Design review of a minibinder for Ran guanine nucleotide release factor

The starting design was a 91-residue minibinder set against a Ran guanine nucleotide release factor from Cunninghamellaceae. All structures and outcomes here came from computed predictions, and none was measured.

Target sequence: MNKQGLFGGAIYTTIKSSYVDASDLRQIPDNQEVFLDMNTQQSLIIELLEKVEHLNEDCAKFHFEQIAEQNNATSYSIKSIEHASVDVAAPKLPLDTTIYFVRGIQNVAKFNEEAVNHVELVMAVVRLEKVETDLIISLNAPIQVAPTSSEMKDVNLVEPAAPIARIVDEIKLVVQGLEIHDWGLFGV

Starting design: MRRRRVRDRRRHDYEVIDTFVFEDPDAPGSTLDADVYERDGELGIRVTAYDGDVEDEISMLREIFRELKKEYPDLDDRNLELLIRAARTVR

The predicted pose of the binder on its target:
């Protein structure tokens, strides 16, 4: 885990040392930071969005569903939504911060040569009341599901996605590391 | 709909050594710019965002990499893989 500057150093957190910054590869929207894991097909996206008019778990559900729509998902399933205490989950953020963790699956339209249709998506909603901003962190872990009746087809899977517990642990470390050094970033 | 928040504060600490403009053959006037850069003794490629379909962007990226590899044979083939992953990942 390495300390990582975000948005020109206005925000910091910690991410795995195996991530590369996608802004070195292409133009990235100015409200996004995108990282690609060199050891897996996992990706990490951090988005800064205007706070949506949804409360409690509805804000977490809304953001998850909007990501599914942006990904052109044919279907999705939310497996859990967890409300976390800011003093434990993000101790370097203001006490009025609202934090949700979402775990789910999105079935994304085929956009590569392989039949990788299932993406494990672990998402954090970090609602920054001071600046009316929803900071969204998502870890995307593509999975390939083999037909159920043959061990040979199961052996043809890519290296199994990291256990969901490991992906959940990773996003919690990213949220725990969040520091905001320049509140002027948000422009409110 | 989720509205974006923030102005870009990103910096890049690399030296652009060449810039190319590639036109989409199926959409005259639509281009994708590619910078070849050097950082820490290694070559890389950075492209502009493409407003079209992501699969069209990926098709252009394959052609761009093939052409750039002719002029810059030291470009690592992994650059193309990463360019494609970035195009598919960004929102």
């Amino acid at each position: 885990m390495n300390k990582q500057g975000l948005f020109g150093g206005a925000i910091y957190t910690t991410i795995k040392s195996s991530y590369v910054d996608a802004s070195d590869l292409r133009q990235i929207p100015d409200n996004q930071e995108v990282f690609l894991d060199m050891n897996t097909q996992q990706s990490l996206i951090i988005e800064l969005l205007e706070k949506v008019e949804h409360l409690n778990e509805d804000c977490a559900k809304f953001h998850f569903e909007q990501i599914a729509e942006q990904n052109n998902a044919t279907s999705y399933s939310i497996k859990s939504i967890e409300h976390a205490s800011v003093d434990v989950a993000a101790p370097k953020l203001p006490l009025d911060t609202t934090i949700y963790f979402v775990r789910g699956i999105q079935n994304v339209a085929k956009f590569n040569e392989e039949a990788v249709n299932h993406v494990e998506l672990v998402m954090a909603v970090v609602r920054l009341e001071k600046v009316e901003t929803d900071l969204i962190i998502s870890l995307n872990a593509p999975i390939q599901v083999a037909p159920t009746s043959s061990e040979m087809k199961d052996v043809n899977l890519v290296e199994p996605a990291a256990p969901i517990a490991r992906i959940v642990d990773e996003i919690k470390l990213v949220v725990q590391g969040l520091e905001i050094h320049d509140w002027g970033l948000f422009g409110v | 709909m989720r509205r974006r928040r923030v102005r870009d504060r990103r910096r890049h600490d690399y030296e652009v050594i060449d810039t190319f403009v590639f036109e989409d053959p199926d959409a005259p006037g639509s281009t994708l710019d590619a910078d070849v850069y050097e950082r820490d003794g290694e070559l890389g490629i950075r492209v502009t965002a493409y407003d079209g379909d992501v699969e069209d962007e990926i098709s252009m990226l394959r052609e761009i990499f093939r052409e750039l590899k002719k002029e810059y044979p030291d470009l690592d083939d992994r650059n193309l893989e990463l360019l494609i992953r970035a195009a598919r990942t960004v929102r």

The binder's arginine-rich N-terminal loop paired its backbone with target Leu48 and Glu50. Its third strand ran along the target segment from Ser23 to Gln27, where binder Arg39 and Glu57 formed salt bridges with target Asp24 and Arg26, respectively. Its second helix lay across target Leu25, Val34, Leu36 and Met38, and its last residue, Arg91, reached target Glu47. Each mutant was compared with the parent sequence, meaning the best binder design at that point.

1. Per the model, R7K, R9F and E57T together probably impaired recognition of the target severely, and no reliable binding pose emerged. Binder Arg7 and Arg9 had only grazed the target from the N-terminal loop, whereas Glu57, in the binder's first helix, had paired with target Arg26. Short, neutral threonine cannot make that salt bridge, a plausible cause that was not tested alone.

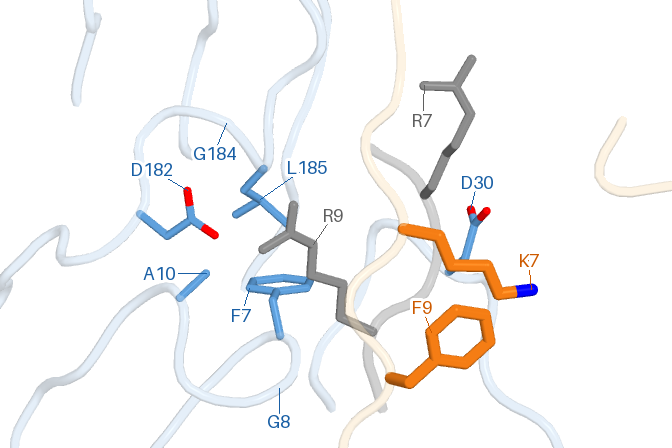
R7K and R9F overlaid on the parent pose near target Phe7, Gly8, Asp30 and Leu185, with old side chains gray, new ones orange and target residues blue. Dashes in these pictures mark polar contacts in a single prediction; the text goes by what most predictions agree on, which may be fewer bonds.

2. A49V made predicted binding much weaker. Binder Ala49, in the loop after the third strand, had rested against target Gln27 and hydrogen-bonded to it through the backbone. With valine, the binder could not be placed with confidence. A side chain that branches so near the backbone may have suited this loop poorly.

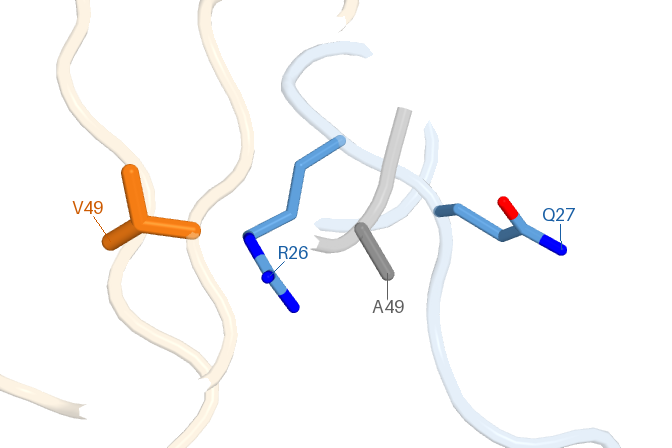
A49V overlaid on the parent pose beside target Arg26 and Gln27.

3. Following R10M, the target was predicted to be bound better than by the parent sequence. Binder Arg10 had touched target Ser23 and Ile28, bonded to the backbone of Gln32 and formed a salt bridge with Glu33; methionine found no lasting partner. However, binder Arg4 gained backbone pairing with target Leu48, and binder Met1 settled against target Gln66, so the benefit may have come from a rearranged N-terminal loop. R10M was carried forward.

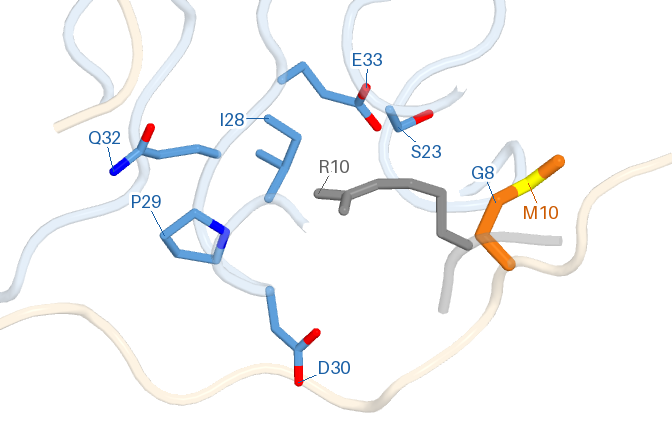
R10M with target Ser23, Ile28, Gln32 and Glu33.

4. A87L seemed to diminish modelled affinity. Ala87, in the binder's second helix, had scarcely reached target Arg26. Leucine pressed against it, but that arginine lost its salt bridge with binder Glu57 and its contact with binder Val47. The added bulk may have disturbed an already well-partnered residue, at a cost that new contacts elsewhere did not repay.

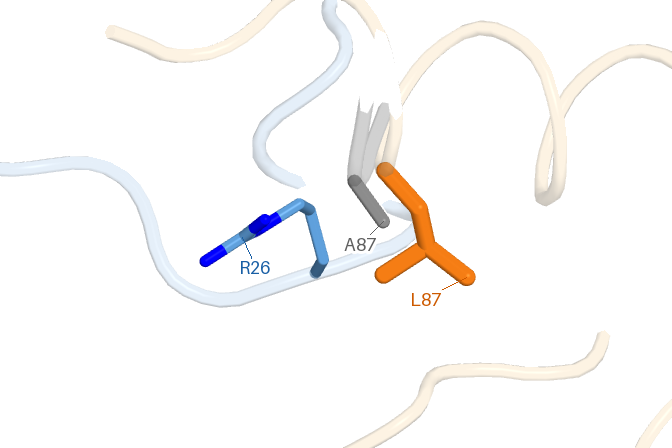
A87L beside target Arg26.

5. A49P was predicted, relative to the parent sequence, to be neutral for binding the target. Proline, which has no backbone NH, gave up alanine's hydrogen bond and packing with target Gln27 and leaned on target Arg26 instead. The Gln27 contacts from this position therefore appeared dispensable. The binder kept Ala49.

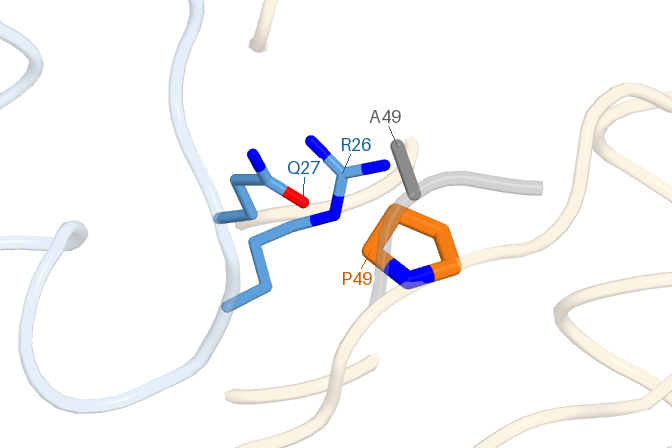
A49P with target Arg26 and Gln27.

6. According to the model, R46A, R85F and T89Q probably did great harm to recognition, leaving no dependable pose. Binder Arg46 had lain along target residues Ser23 to Arg26. In the second helix, binder Arg85 had bonded to the backbone of target Asp37, Thr40 and Gln42, and binder Thr89 had touched target Val34, Leu36 and Ile45. Alanine lacks arginine's reach, phenylalanine lacks its hydrogen-bond donors, and glutamine brings an amide to a nonpolar patch, so any of them could have contributed.

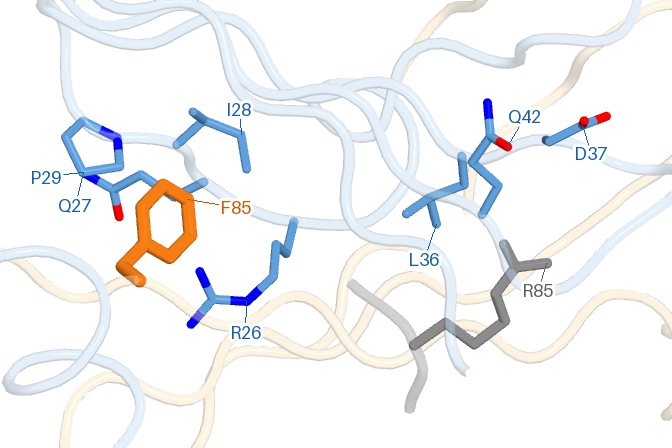
R85F overlaid on the parent pose, with target Leu36, Asp37 and Gln42 among the residues drawn.

7. A49H made computed binding essentially no different and was not kept. Histidine lost alanine's contacts with target Gln27 and formed no stable replacement. Since proline and histidine were both tolerated, size alone hardly explained the valine result. Branching remained a candidate, although valine had been tried in an earlier parent sequence.

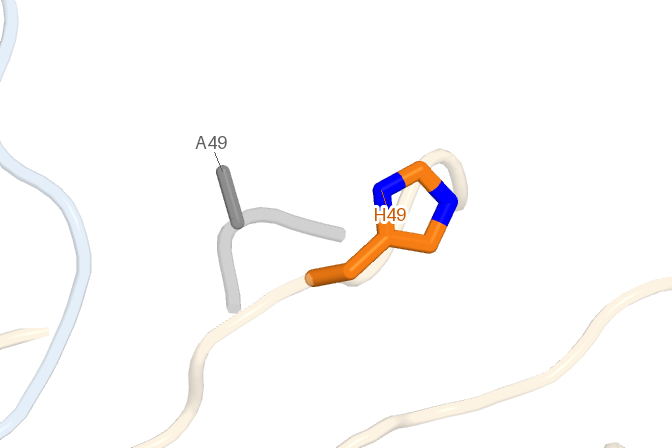
A49H with the old binder overlaid on the new pose and no target residue near enough to draw.

8. After R7A, R9Q and A86M, the target was expected to be bound far worse than by the parent sequence. Binder position 7 lost its backbone pairing with target Leu185, and position 9 its contact with target Phe7. Where binder Ala86 had sat against target Leu25 and Arg26, methionine reached target Ala22, Arg26, Val34 and Leu36. The pose shifted, and binder Arg2 lost its backbone pairing with target Glu50. Methionine may have wedged the helix out of place, though the loop mutations could also have been responsible.

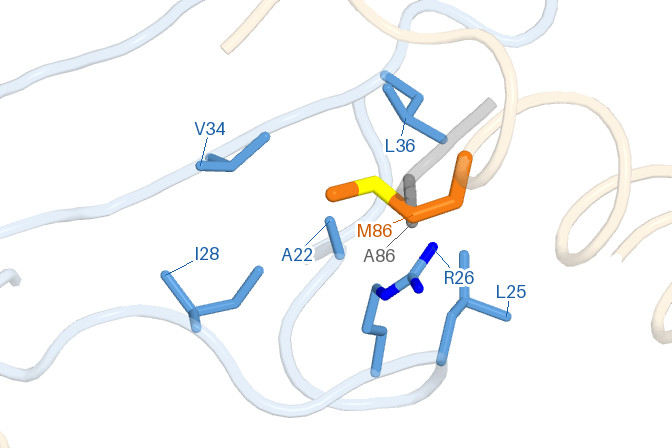
A86M among target Ala22, Leu25, Arg26, Val34 and Leu36.

9. M1K, A87S and R91A appeared to diminish predicted affinity sharply, and the model found no convincing complex. Binder Met1 had nestled among target Leu49, Phe62, His63 and Gln66, a partly hydrophobic site that may disfavor lysine. Binder Arg91 had paired with target Glu47, bonded to target Ser138 and lain against target Ile45 and Ile67, work that alanine is too short to do. Both were likelier causes than the small change at binder Ala87, but neither was isolated.

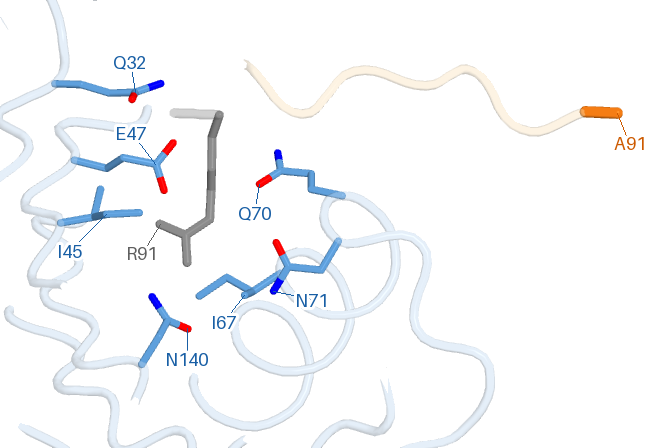
R91A overlaid on the parent pose near target Gln32, Ile45, Glu47 and Ile67.

10. R39M, R46Q and R88P were likely, in the model, to be highly detrimental to binding, and no trustworthy pose remained. Methionine removed the charge that had paired binder Arg39 with target Asp24, and glutamine shortened the side chain lying along target Ser23 to Arg26. Binder Arg88 had touched target Phe111, and proline there could also have distorted the second helix. The three effects could not be separated.

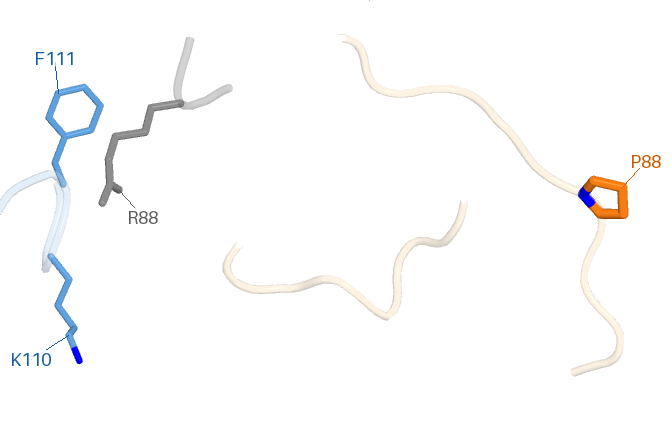
R88P overlaid on the parent pose beside target Lys110 and Phe111.

11. Per the model, M10L, Y37Q and V90F probably impaired recognition of the target. Binder position 10 still had no regular partner. Glutamine kept tyrosine's hydrogen bond from the second strand to the backbone of target Asp24, and near the C-terminus phenylalanine touched target Arg26, Ile28 and Pro29, as valine had. The contacts did not explain the decline.

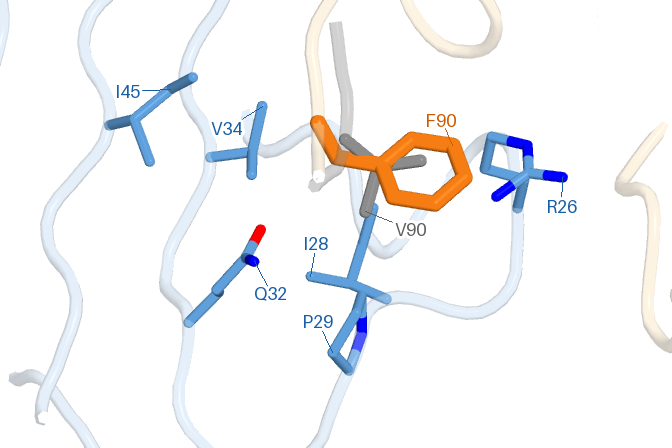
V90F with target Arg26, Ile28 and Pro29.

12. R39I, E57Y and R78V made modelled binding far weaker, with the binder's placement left uncertain. The first two mutations removed the charges that had paired with target Asp24 and Arg26. The third replaced binder Arg78, which had reached from the second helix to touch target Met38 and bond to its backbone. Losing both salt bridges was a reasonable but unproven explanation.

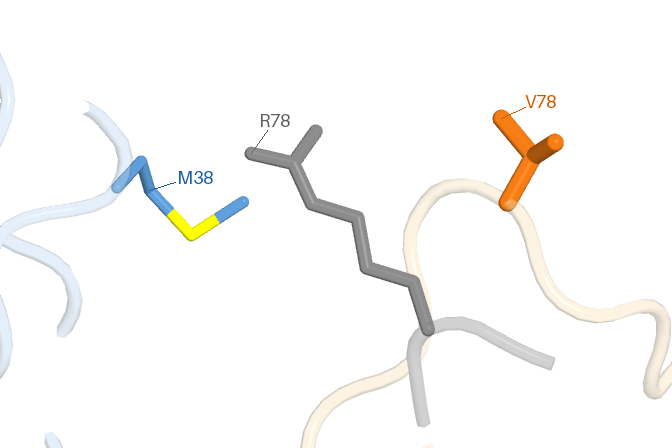
R78V overlaid on the parent pose beside target Met38.

13. Following M1L, R2K and V6I, the target was predicted to be bound worse than by the parent sequence. Binder Leu1 kept methionine's contacts with target Leu49 and Gln66 but not Phe62 and His63. Binder Lys2 held the backbone pairing with target Glu50 but lost the salt bridge, and binder Ile6 traded target Asp30 for Phe7. At the far end, binder Val90 left target Ile28. These small losses may have added up, conservative though each mutation was.

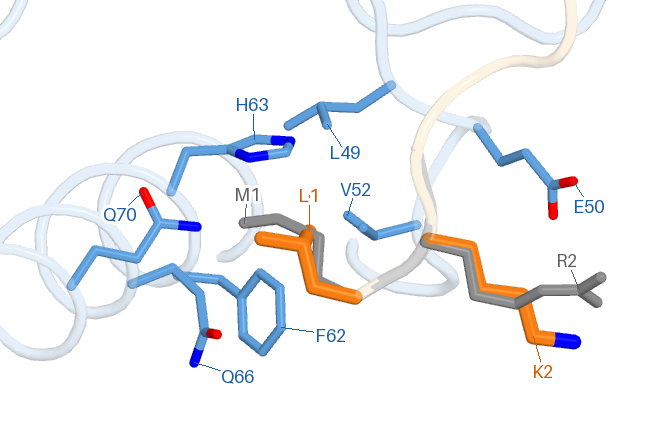
M1L and R2K near target Leu49, Glu50, Phe62, His63 and Gln66.

14. M10R, V47T and T89A seemed to enhance computed affinity, and all three were carried forward. Restored binder Arg10 paired with target Glu33 and bonded to the backbone of target Ile28 and Gln32. Binder Thr47, a good strand former like valine, kept the backbone pairing with target Leu25 and Gln27 but no longer leaned on Arg26. Binder Ala89 only brushed target Val34, Leu36 and Ile45. Removing a hydroxyl from that nonpolar patch may have helped. Arginine was hard to credit, since its removal had earlier been favorable.

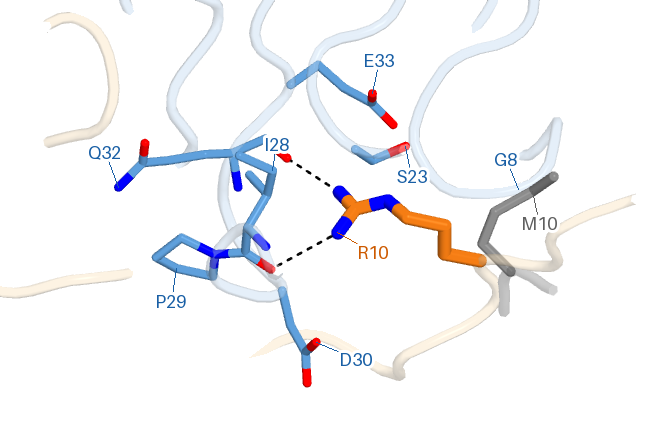
M10R with target Ile28, Gln32 and Glu33.

15. R39E, T47V and A89T were predicted, relative to the parent sequence, to be detrimental to binding. Binder Val47 and Thr89 recovered their original packing. Glutamate replaced the partner of target Asp24 with a like charge and made no persistent contact, and binder Tyr37 also lost its bond to that aspartate. Repulsion was plausible, but undoing two of the newly adopted mutations could also have accounted for the drop.

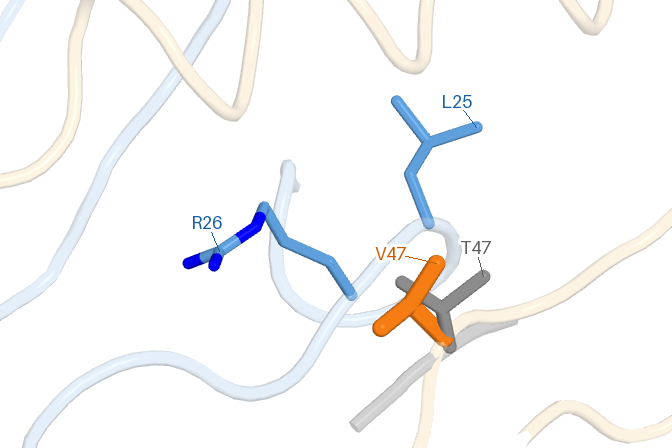
T47V beside target Leu25 and Arg26.

16. Per the model, R46H probably left recognition of the target intact. From the third strand, histidine kept arginine's bond to the backbone of target Ser23 and its packing along target Asp24, Leu25 and Arg26, and added contacts with Gln27. Binder His12 lost a bond to target Asp24, and binder Ala86 its contact with target Leu25. Packing and hydrogen bonding seemed to matter more here than a full positive charge. The parent sequence was retained.

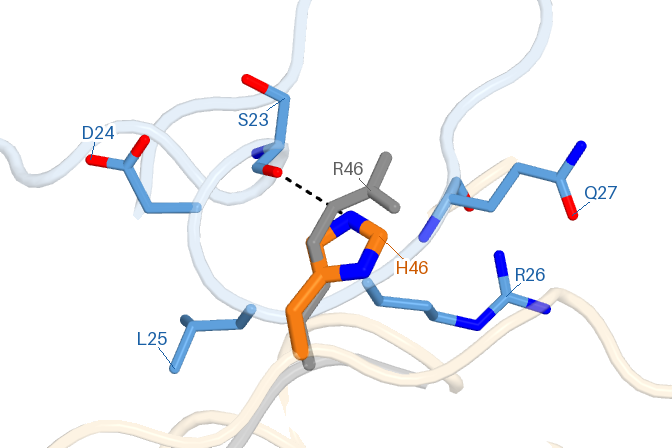
R46H along target Ser23, Asp24, Leu25, Arg26 and Gln27.

The best design overall was mutant 14, which had a confidently modelled interface and was predicted to bind better than the start. With binder Arg10 restored, it differed from the start only by V47T and T89A, so the net gain belonged to that pair, neither of which was tested alone.

Final design: MRRRRVRDRRRHDYEVIDTFVFEDPDAPGSTLDADVYERDGELGIRTTAYDGDVEDEISMLREIFRELKKEYPDLDDRNLELLIRAARAVR

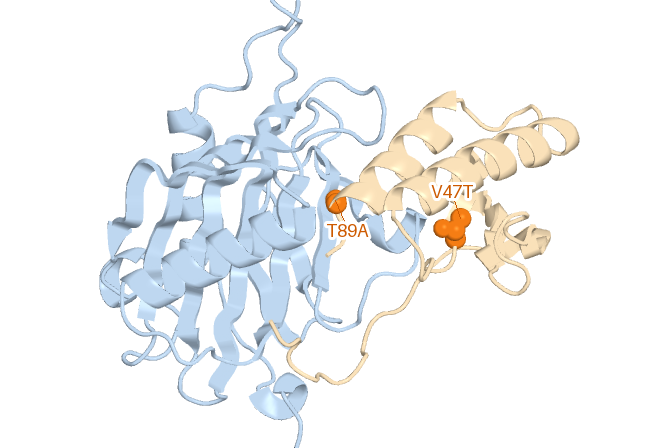
The final complex, with the target pale blue, the binder pale orange and the side chains that differ from the start as orange spheres.

The predictions favored a binder that held the target segment from Ser23 to Gln27 with backbone pairing from position 47, a positive Arg39 facing target Asp24 and a negative Glu57 facing target Arg26. Every mutant lacking either salt bridge fared worse, though always with other changes present. Binder position 46 suited a side chain able to both pack and hydrogen-bond, either arginine or histidine. At the binder's ends, the favored design used Met1 against target Leu49, and Arg2 and Arg91 against target Glu50 and Glu47. Binder Arg4 and Arg85 bonded to the target backbone. Support for these came only from contacts and combined mutations.

The predictions also favored alanine at binder positions 86, 87 and 89, together with threonine at 47, while position 49 accepted alanine, proline or histidine. They argued against valine at 49 and leucine at 87 and, less directly, against extra bulk at 86 or 90, proline in the second helix, and removal of the binder's anchoring charges.